User: The target is an HPt domain-containing protein from Desulfosarcina.

Target sequence: MNFQELAEELGLEEEDYRELIELFMETGQADLSQLKTALDAGDAETVSRRAHTLCGSSGNMRLMKLHETAKRIELAADDGRLDNLSDDLNALEEGFANIARSLQG

Starting nanobody, numbered sequentially: QVQLAETGGGLVQPGGARTLSCAASESTRPFFLMGWYRQAPGKPRELVAEIFGIDLTEYGDSLKGRFTISRDNAANTVNLQMNNLAPEDTALYYCNAGRVRGRKIYEYWGQGTQVTVSS

Predicted starting complex, target first:
């Protein structure tokens, strides 16, 4: 992760971007947890809503891999297709882990 | 202390155009979000347009194409070009800006500028 480059793309100071990314991590990790619980329960509506929120927030932060992954999950859930999302869920989890490591370094 | 000042409101004929402008009293640090909301009497306030960062725009339903938002980050100003105005666009238009500090989002609002489209 290159936070300086991402901040520059948004026209922000890196310090402000880092604070926004920390807020994104707090709300995004909660959304991911709720998405996982909904997926285990077969609740496509909740999967779609949580993926939609992640799609929007990650797009605003220019986190395009997360954005695209969340969009795929949202579209699948809108169609009621929950049985092939394990790779996308793993990709979301890996994305959050990468951001967390970058915030520590 | 941030203050937002709207200009450009007034009376306009149907089909006319207006540009609203909003300037922040502080110019040294960019807002992560600037935009416009509007409120007609008896209705809830609604999004007109906003910019996240320098170029990520979002518009209220059916306003894209008629309304165009732009911002000048160096001057901390945001503009709203409104074209093909109709009586339904009559409202008090508010400037809005967001800043982050200490992991908290602070919102700032202007006092509003009235746009009235004659029927």

Expert: All structures and binding changes here are computed, not measured in the lab.

User: What do Thr28→Ser, Ile54→Leu and Arg99→Glu do together in the nanobody?

Expert: They are predicted to impair binding. In CDR2, Leu54 keeps isoleucine's backbone hydrogen bond and packing with target Leu10 and adds target Gly11. Positions 28 (CDR1) and 99 (CDR3) make no lasting contact before or after. Glu99 may be repelled by this acidic surface, but its effect isn't isolated.

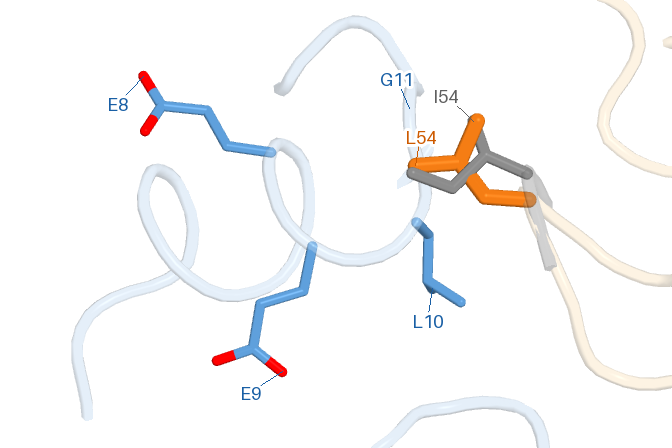
Ile54→Leu beside target Glu8 to Gly11, with the old side chain gray, the new one orange and the target blue. In every panel, a dashed line is a polar contact in that particular model; a bond that most other predictions lack is treated as absent in the text.

User: And Phe52→Val, in CDR2?

Expert: Predicted binding is severely impaired, and the nanobody has no reliable placement. Phe52 rests against target Leu10, Asn60 and Met61, a largely hydrophobic patch that valine is probably too short to cover.

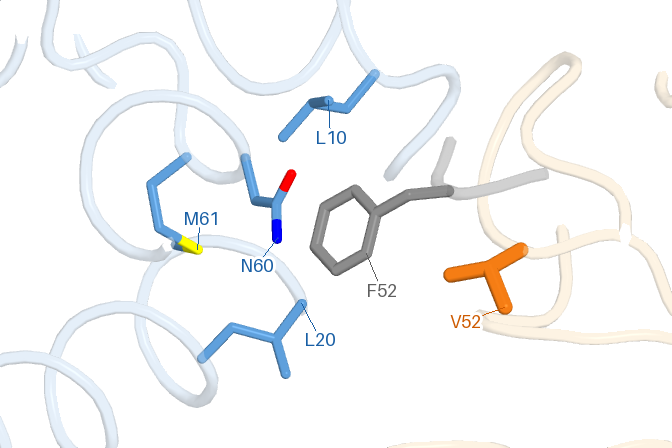
Phe52→Val with target Leu10, Leu20, Asn60 and Met61.

User: What about Arg103→Leu, in CDR3?

Expert: This is predicted to impair binding greatly. Arg103 hydrogen-bonds through its backbone to target Glu19 and forms a salt bridge with target Glu22. Leucine cannot pair charges, but with no dependable complex to inspect, lost charge can't be distinguished from poor shape.

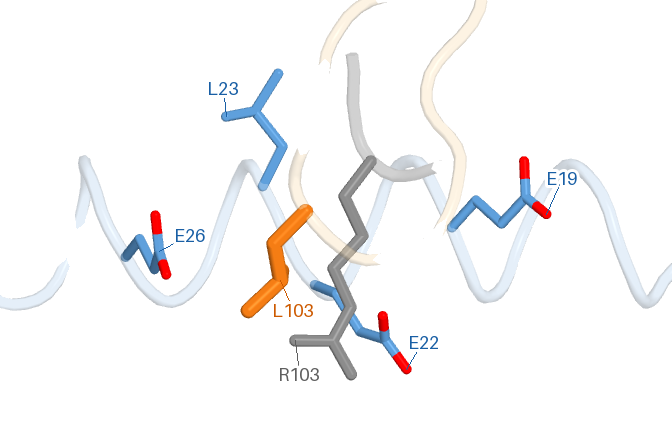
Arg103→Leu with target Glu19, Glu22, Leu23 and Glu26.

User: How do Ile54→Lys, Thr57→Pro and Gly102→Arg fare?

Expert: They are predicted to improve binding, so this variant becomes the parent. Lys54 keeps its hold on target Leu10 and adds target Gly11, as leucine did. Position 57 in CDR2 still has no stable contact, and 102 in CDR3 keeps its backbone bond to target Glu19. Extra positive charge plausibly suits the acidic target, though no single mutation can be credited.

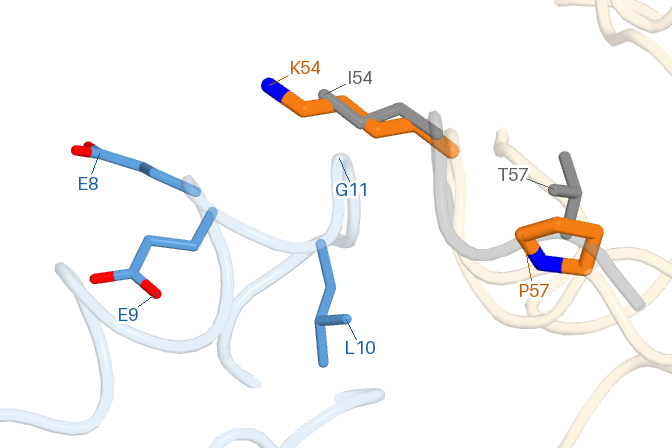
Ile54→Lys and Thr57→Pro with target Glu8 to Gly11.

User: What does Thr28→Ser do alone?

Expert: Predicted binding is essentially unchanged, and the parent stays. Neither side chain engages the target, so the lost methyl group seems unimportant.

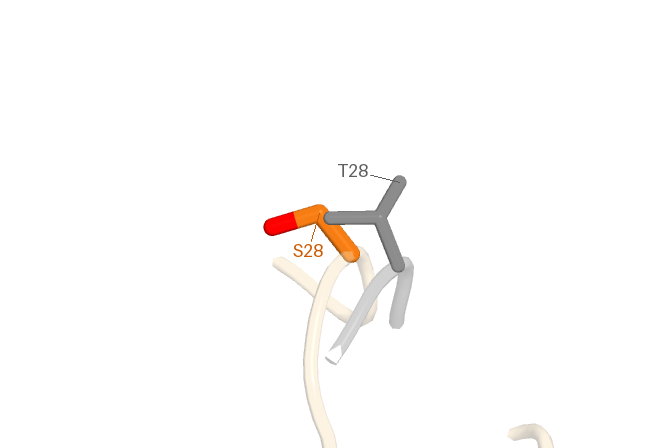
Thr28→Ser, with no target residue near enough to draw.

User: And Gly53→Val, Val100→Ile and Arg102→His together?

Expert: The trio is predicted to impair binding sharply, leaving the docking uncertain. Gly53 in CDR2 grazes target Leu10, Val100 in CDR3 sits against target Asp16, Glu19 and Leu20, and Arg102 binds through its backbone. Added bulk at 53 or 100 could crowd the interface.

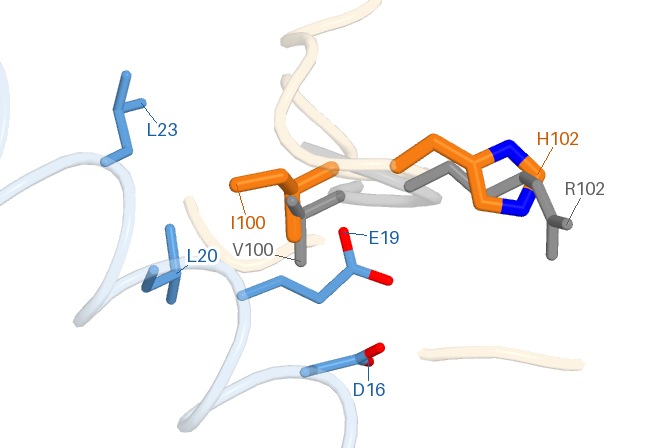
Val100→Ile and Arg102→His with target Asp16, Glu19, Leu20 and Leu23.

User: What about Thr28→Ser with Gly98→Lys and Arg103→Phe?

Expert: Binding is predicted to improve, and all three enter the parent. Phe103 gives up arginine's salt bridges to target Glu22 and Glu26, but keeps the backbone bond and lies against target Glu19 and Glu22. Those bridges therefore look dispensable, and a flat ring may suit this helix better than leucine. Ser28 and CDR3's Lys98 make no lasting contact, though the lysine's charge could help from a distance.

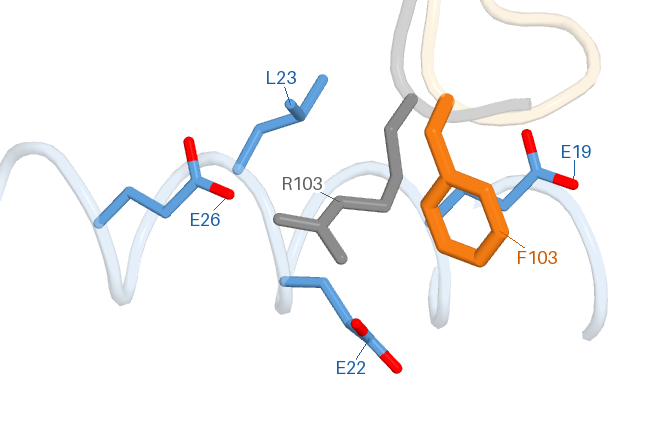
Arg103→Phe with target Glu19, Glu22, Leu23 and Glu26.

User: How does Phe52→Tyr compare?

Expert: It is predicted to impair binding. The ring retains target Asn60 but loses Leu10 and Met61, while the nanobody's Lys54 loses target Gly11. A polar hydroxyl probably fits this hydrophobic patch poorly.

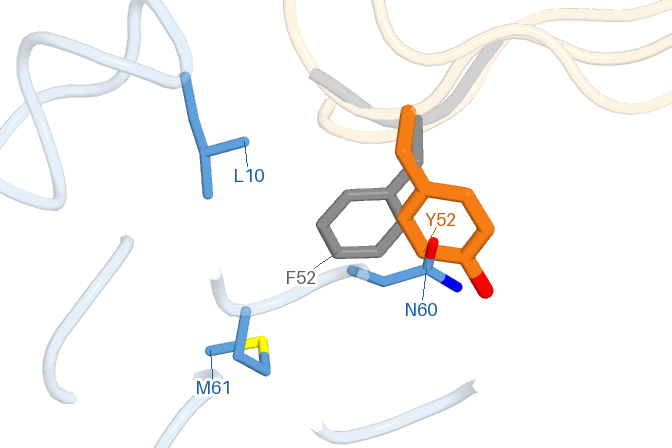
Phe52→Tyr with target Leu10, Asn60 and Met61.

User: And Phe32→Trp, Lys54→Tyr and Ile105→Phe?

Expert: Predicted binding is heavily impaired, with no credible docking. In the parent, CDR1's Phe32 meets target Leu12 and Leu20, Lys54 meets target Leu10 and Gly11, and CDR3's Ile105 meets target Leu23. Three bulkier side chains may overfill these sites.

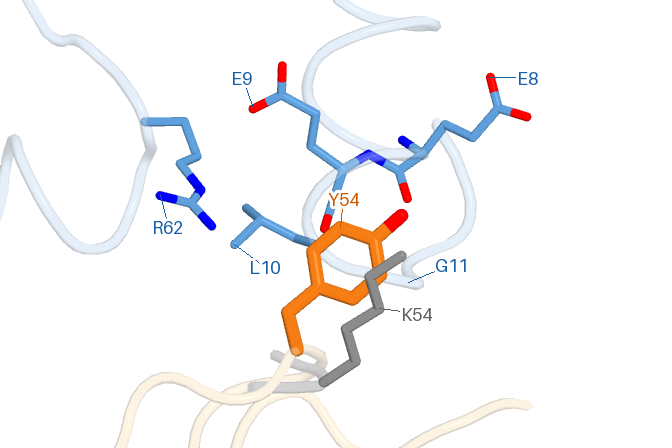
Lys54→Tyr, overlaid on the parent's pose, with target Glu8 to Gly11 and Arg62.

User: What does Arg102→His do by itself?

Expert: It makes little difference to predicted binding and isn't kept. The backbone bond to target Glu19 survives, which suggests that Val53 or Ile100 caused the earlier loss.

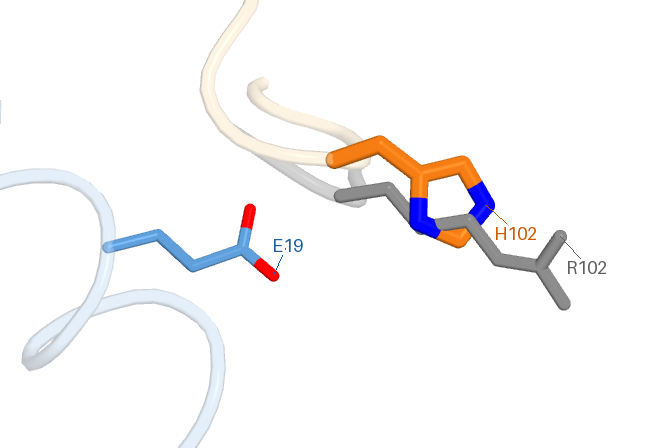
Arg102→His with target Glu19.

User: What about Pro30→Lys, in CDR1?

Expert: This mutation is predicted to improve binding and joins the parent. Proline only brushes the target, whereas lysine lies against target Glu13 and Asp16. The nanobody's Ser27 gains a hydrogen bond to target Glu13, and its Arg29 trades salt bridges with target Glu15 and Asp16 for packing on Gly11 and Leu12. Removing proline's constraint may let the loop resettle, with a positive charge beside acidic residues.

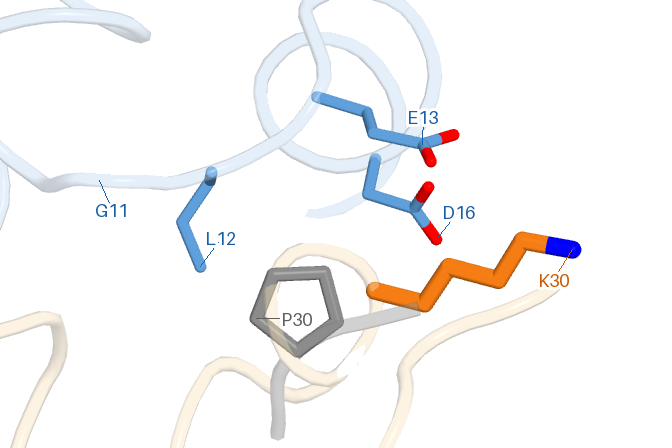
Pro30→Lys with target Gly11, Leu12, Glu13 and Asp16.

User: And Arg102→Gly?

Expert: Predicted binding holds about level, so Arg102 stays. Even glycine makes the backbone bond to target Glu19, hinting that the earlier gain owed more to Lys54 or Pro57.

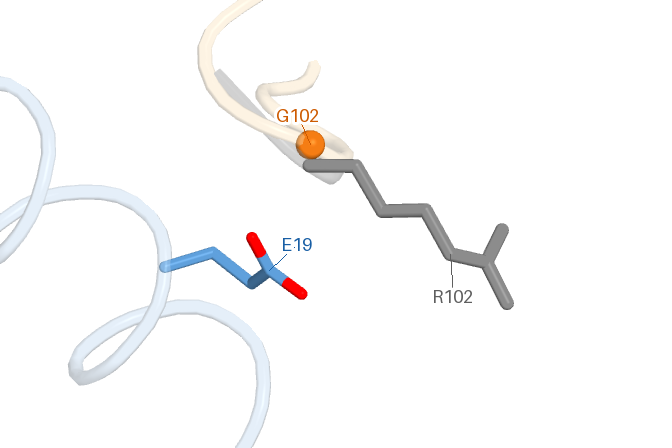
Arg102→Gly with target Glu19.

User: How do Arg29→Lys, Asp55→Pro and Arg102→Phe fare?

Expert: Together they are predicted to impair binding. Arg29 packs against target Gly11 and Leu12 and hydrogen-bonds to the backbone of Leu12 and Glu13, while lysine only skims that loop. The nanobody's Ser27 and Lys30 lose their contacts too. In CDR2, Pro55 forfeits the salt bridge to target Arg62. Phe102 keeps its backbone bond, making 29 and 55 likelier causes.

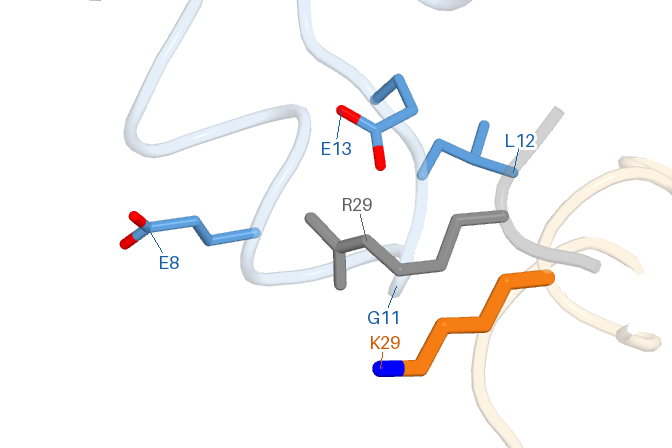
Arg29→Lys with target Glu8, Gly11, Leu12 and Glu13.

User: What about Phe31→Leu, in CDR1?

Expert: Binding is predicted to be impaired. Either side chain hardly reaches target Leu12, but the nanobody's Ser27 and Arg29 lose hydrogen bonds to target Glu13. Its Phe32, Phe52 and Val100 gain packing, apparently without compensating. Phe31 may act indirectly by supporting the loop's shape.

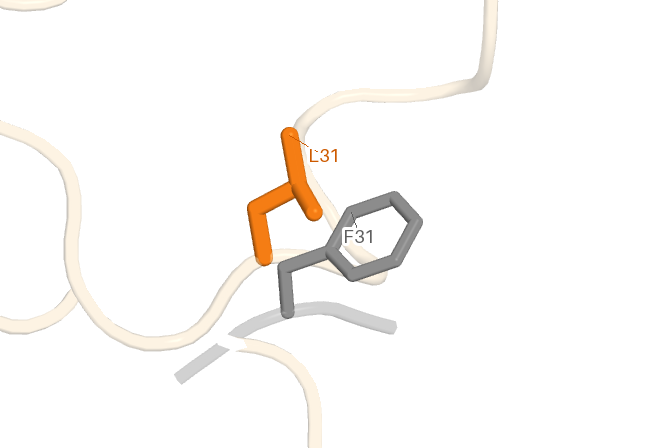
Phe31→Leu, with no target residue within drawing range.

User: And Gly53→Ser, Leu56→Val and Arg101→Ser?

Expert: A large impairment of binding is predicted, and no trustworthy complex emerges. Gly53 lightly touches target Leu10, as Leu56 does target Asn60 and Arg62. CDR3's Arg101 forms salt bridges with target Glu15 and Glu19, which serine cannot replace. That loss is a plausible cause, as is crowding at 53.

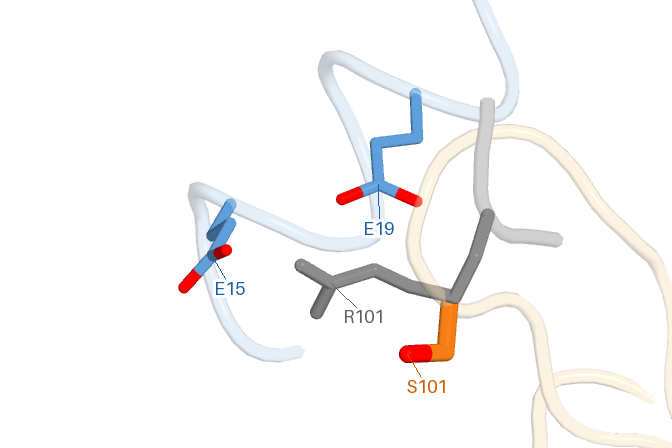
Arg101→Ser with target Glu15 and Glu19.

User: What does Arg29→Phe do?

Expert: It is predicted to impair binding severely, leaving the nanobody's position unresolved. A phenyl ring cannot hydrogen-bond to the backbone of target Leu12 as arginine does. Since the lysine variant also lost that bond, arginine's reach and hydrogen-bonding tip may matter beyond its charge.

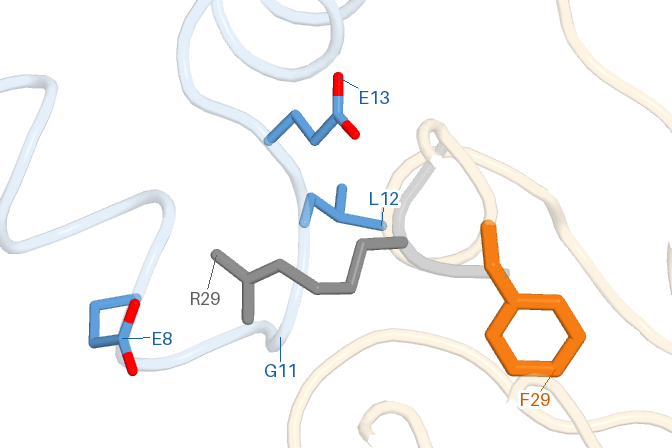
Arg29→Phe, overlaid on the parent's pose, with target Glu8, Gly11, Leu12 and Glu13.

User: What about Phe52→Leu, Arg101→Leu and Ile105→Leu?

Expert: These are predicted to impair binding greatly, with no convincing arrangement of the chains. They remove the ring against target Leu10, Leu20 and Asn60, abolish the salt bridges to target Glu15 and Glu19, and reshape the side chain on target Leu23. Any could contribute.

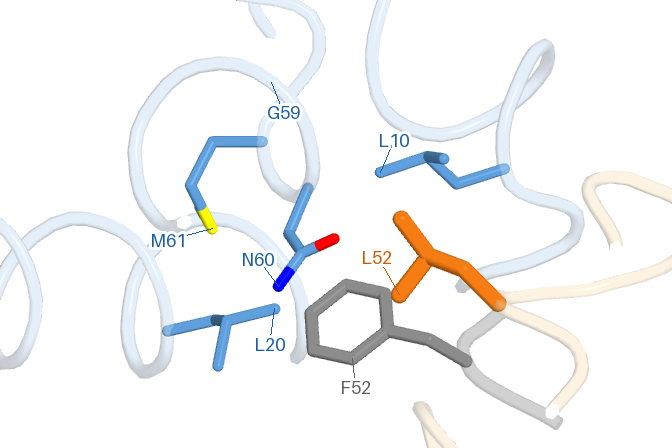
Phe52→Leu with target Leu10, Leu20, Gly59, Asn60 and Met61.

User: And Phe32→Glu?

Expert: Predicted binding is drastically impaired, and the docking becomes unreliable. Phe32 covers target Leu20. Glutamate would put a charge on that hydrophobic spot near target Asp16, probably losing packing and adding repulsion.

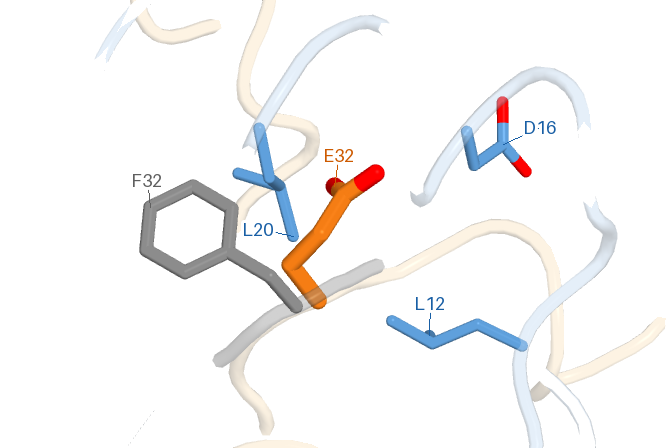
Phe32→Glu with target Leu12, Asp16 and Leu20.

User: Which design is best overall, and what does this target want?

Expert: The best carries Thr28→Ser, Pro30→Lys, Ile54→Lys, Thr57→Pro, Gly98→Lys, Gly102→Arg and Arg103→Phe. It is predicted to bind far better than the starting nanobody, with a confidently modelled interface.

Final sequence: QVQLAETGGGLVQPGGARTLSCAASESSRKFFLMGWYRQAPGKPRELVAEIFGKDLPEYGDSLKGRFTISRDNAANTVNLQMNNLAPEDTALYYCNAKRVRRFKIYEYWGQGTQVTVSS

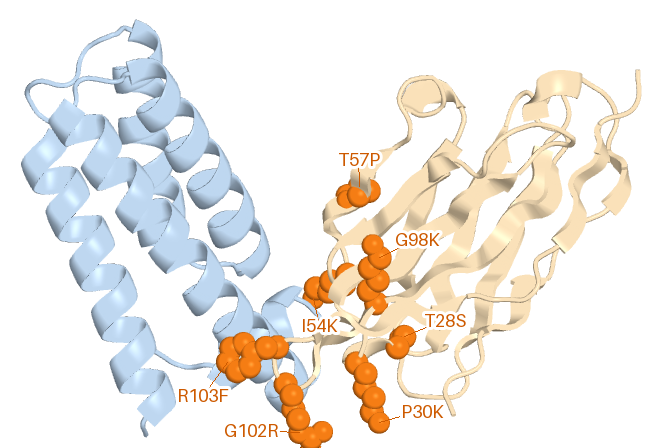
The final complex, with the target pale blue, the nanobody pale orange and side chains that differ from the start as orange spheres.

The predictions favor a hydrophobic center with a mostly positive rim. The nanobody's Phe32, Phe52, Val100, Phe103 and Ile105 cover target Leu10, Leu20 and Leu23. Around them, Lys30, Arg99 and Arg101 meet acidic target residues, while Asp55 pairs with target Arg62. Arg29, seemingly supported by Phe31, holds the target's Gly11 to Glu13 loop. Positions 54 and 102 hydrogen-bond through their backbones, and 102 tolerates varied side chains.

The predictions argue against a small or polar residue at 52, an acid at 32, phenylalanine at 29, and leucine at 31 or 103. Enlarging Gly53 and removing Arg101 also look risky, though both appear only alongside other mutations.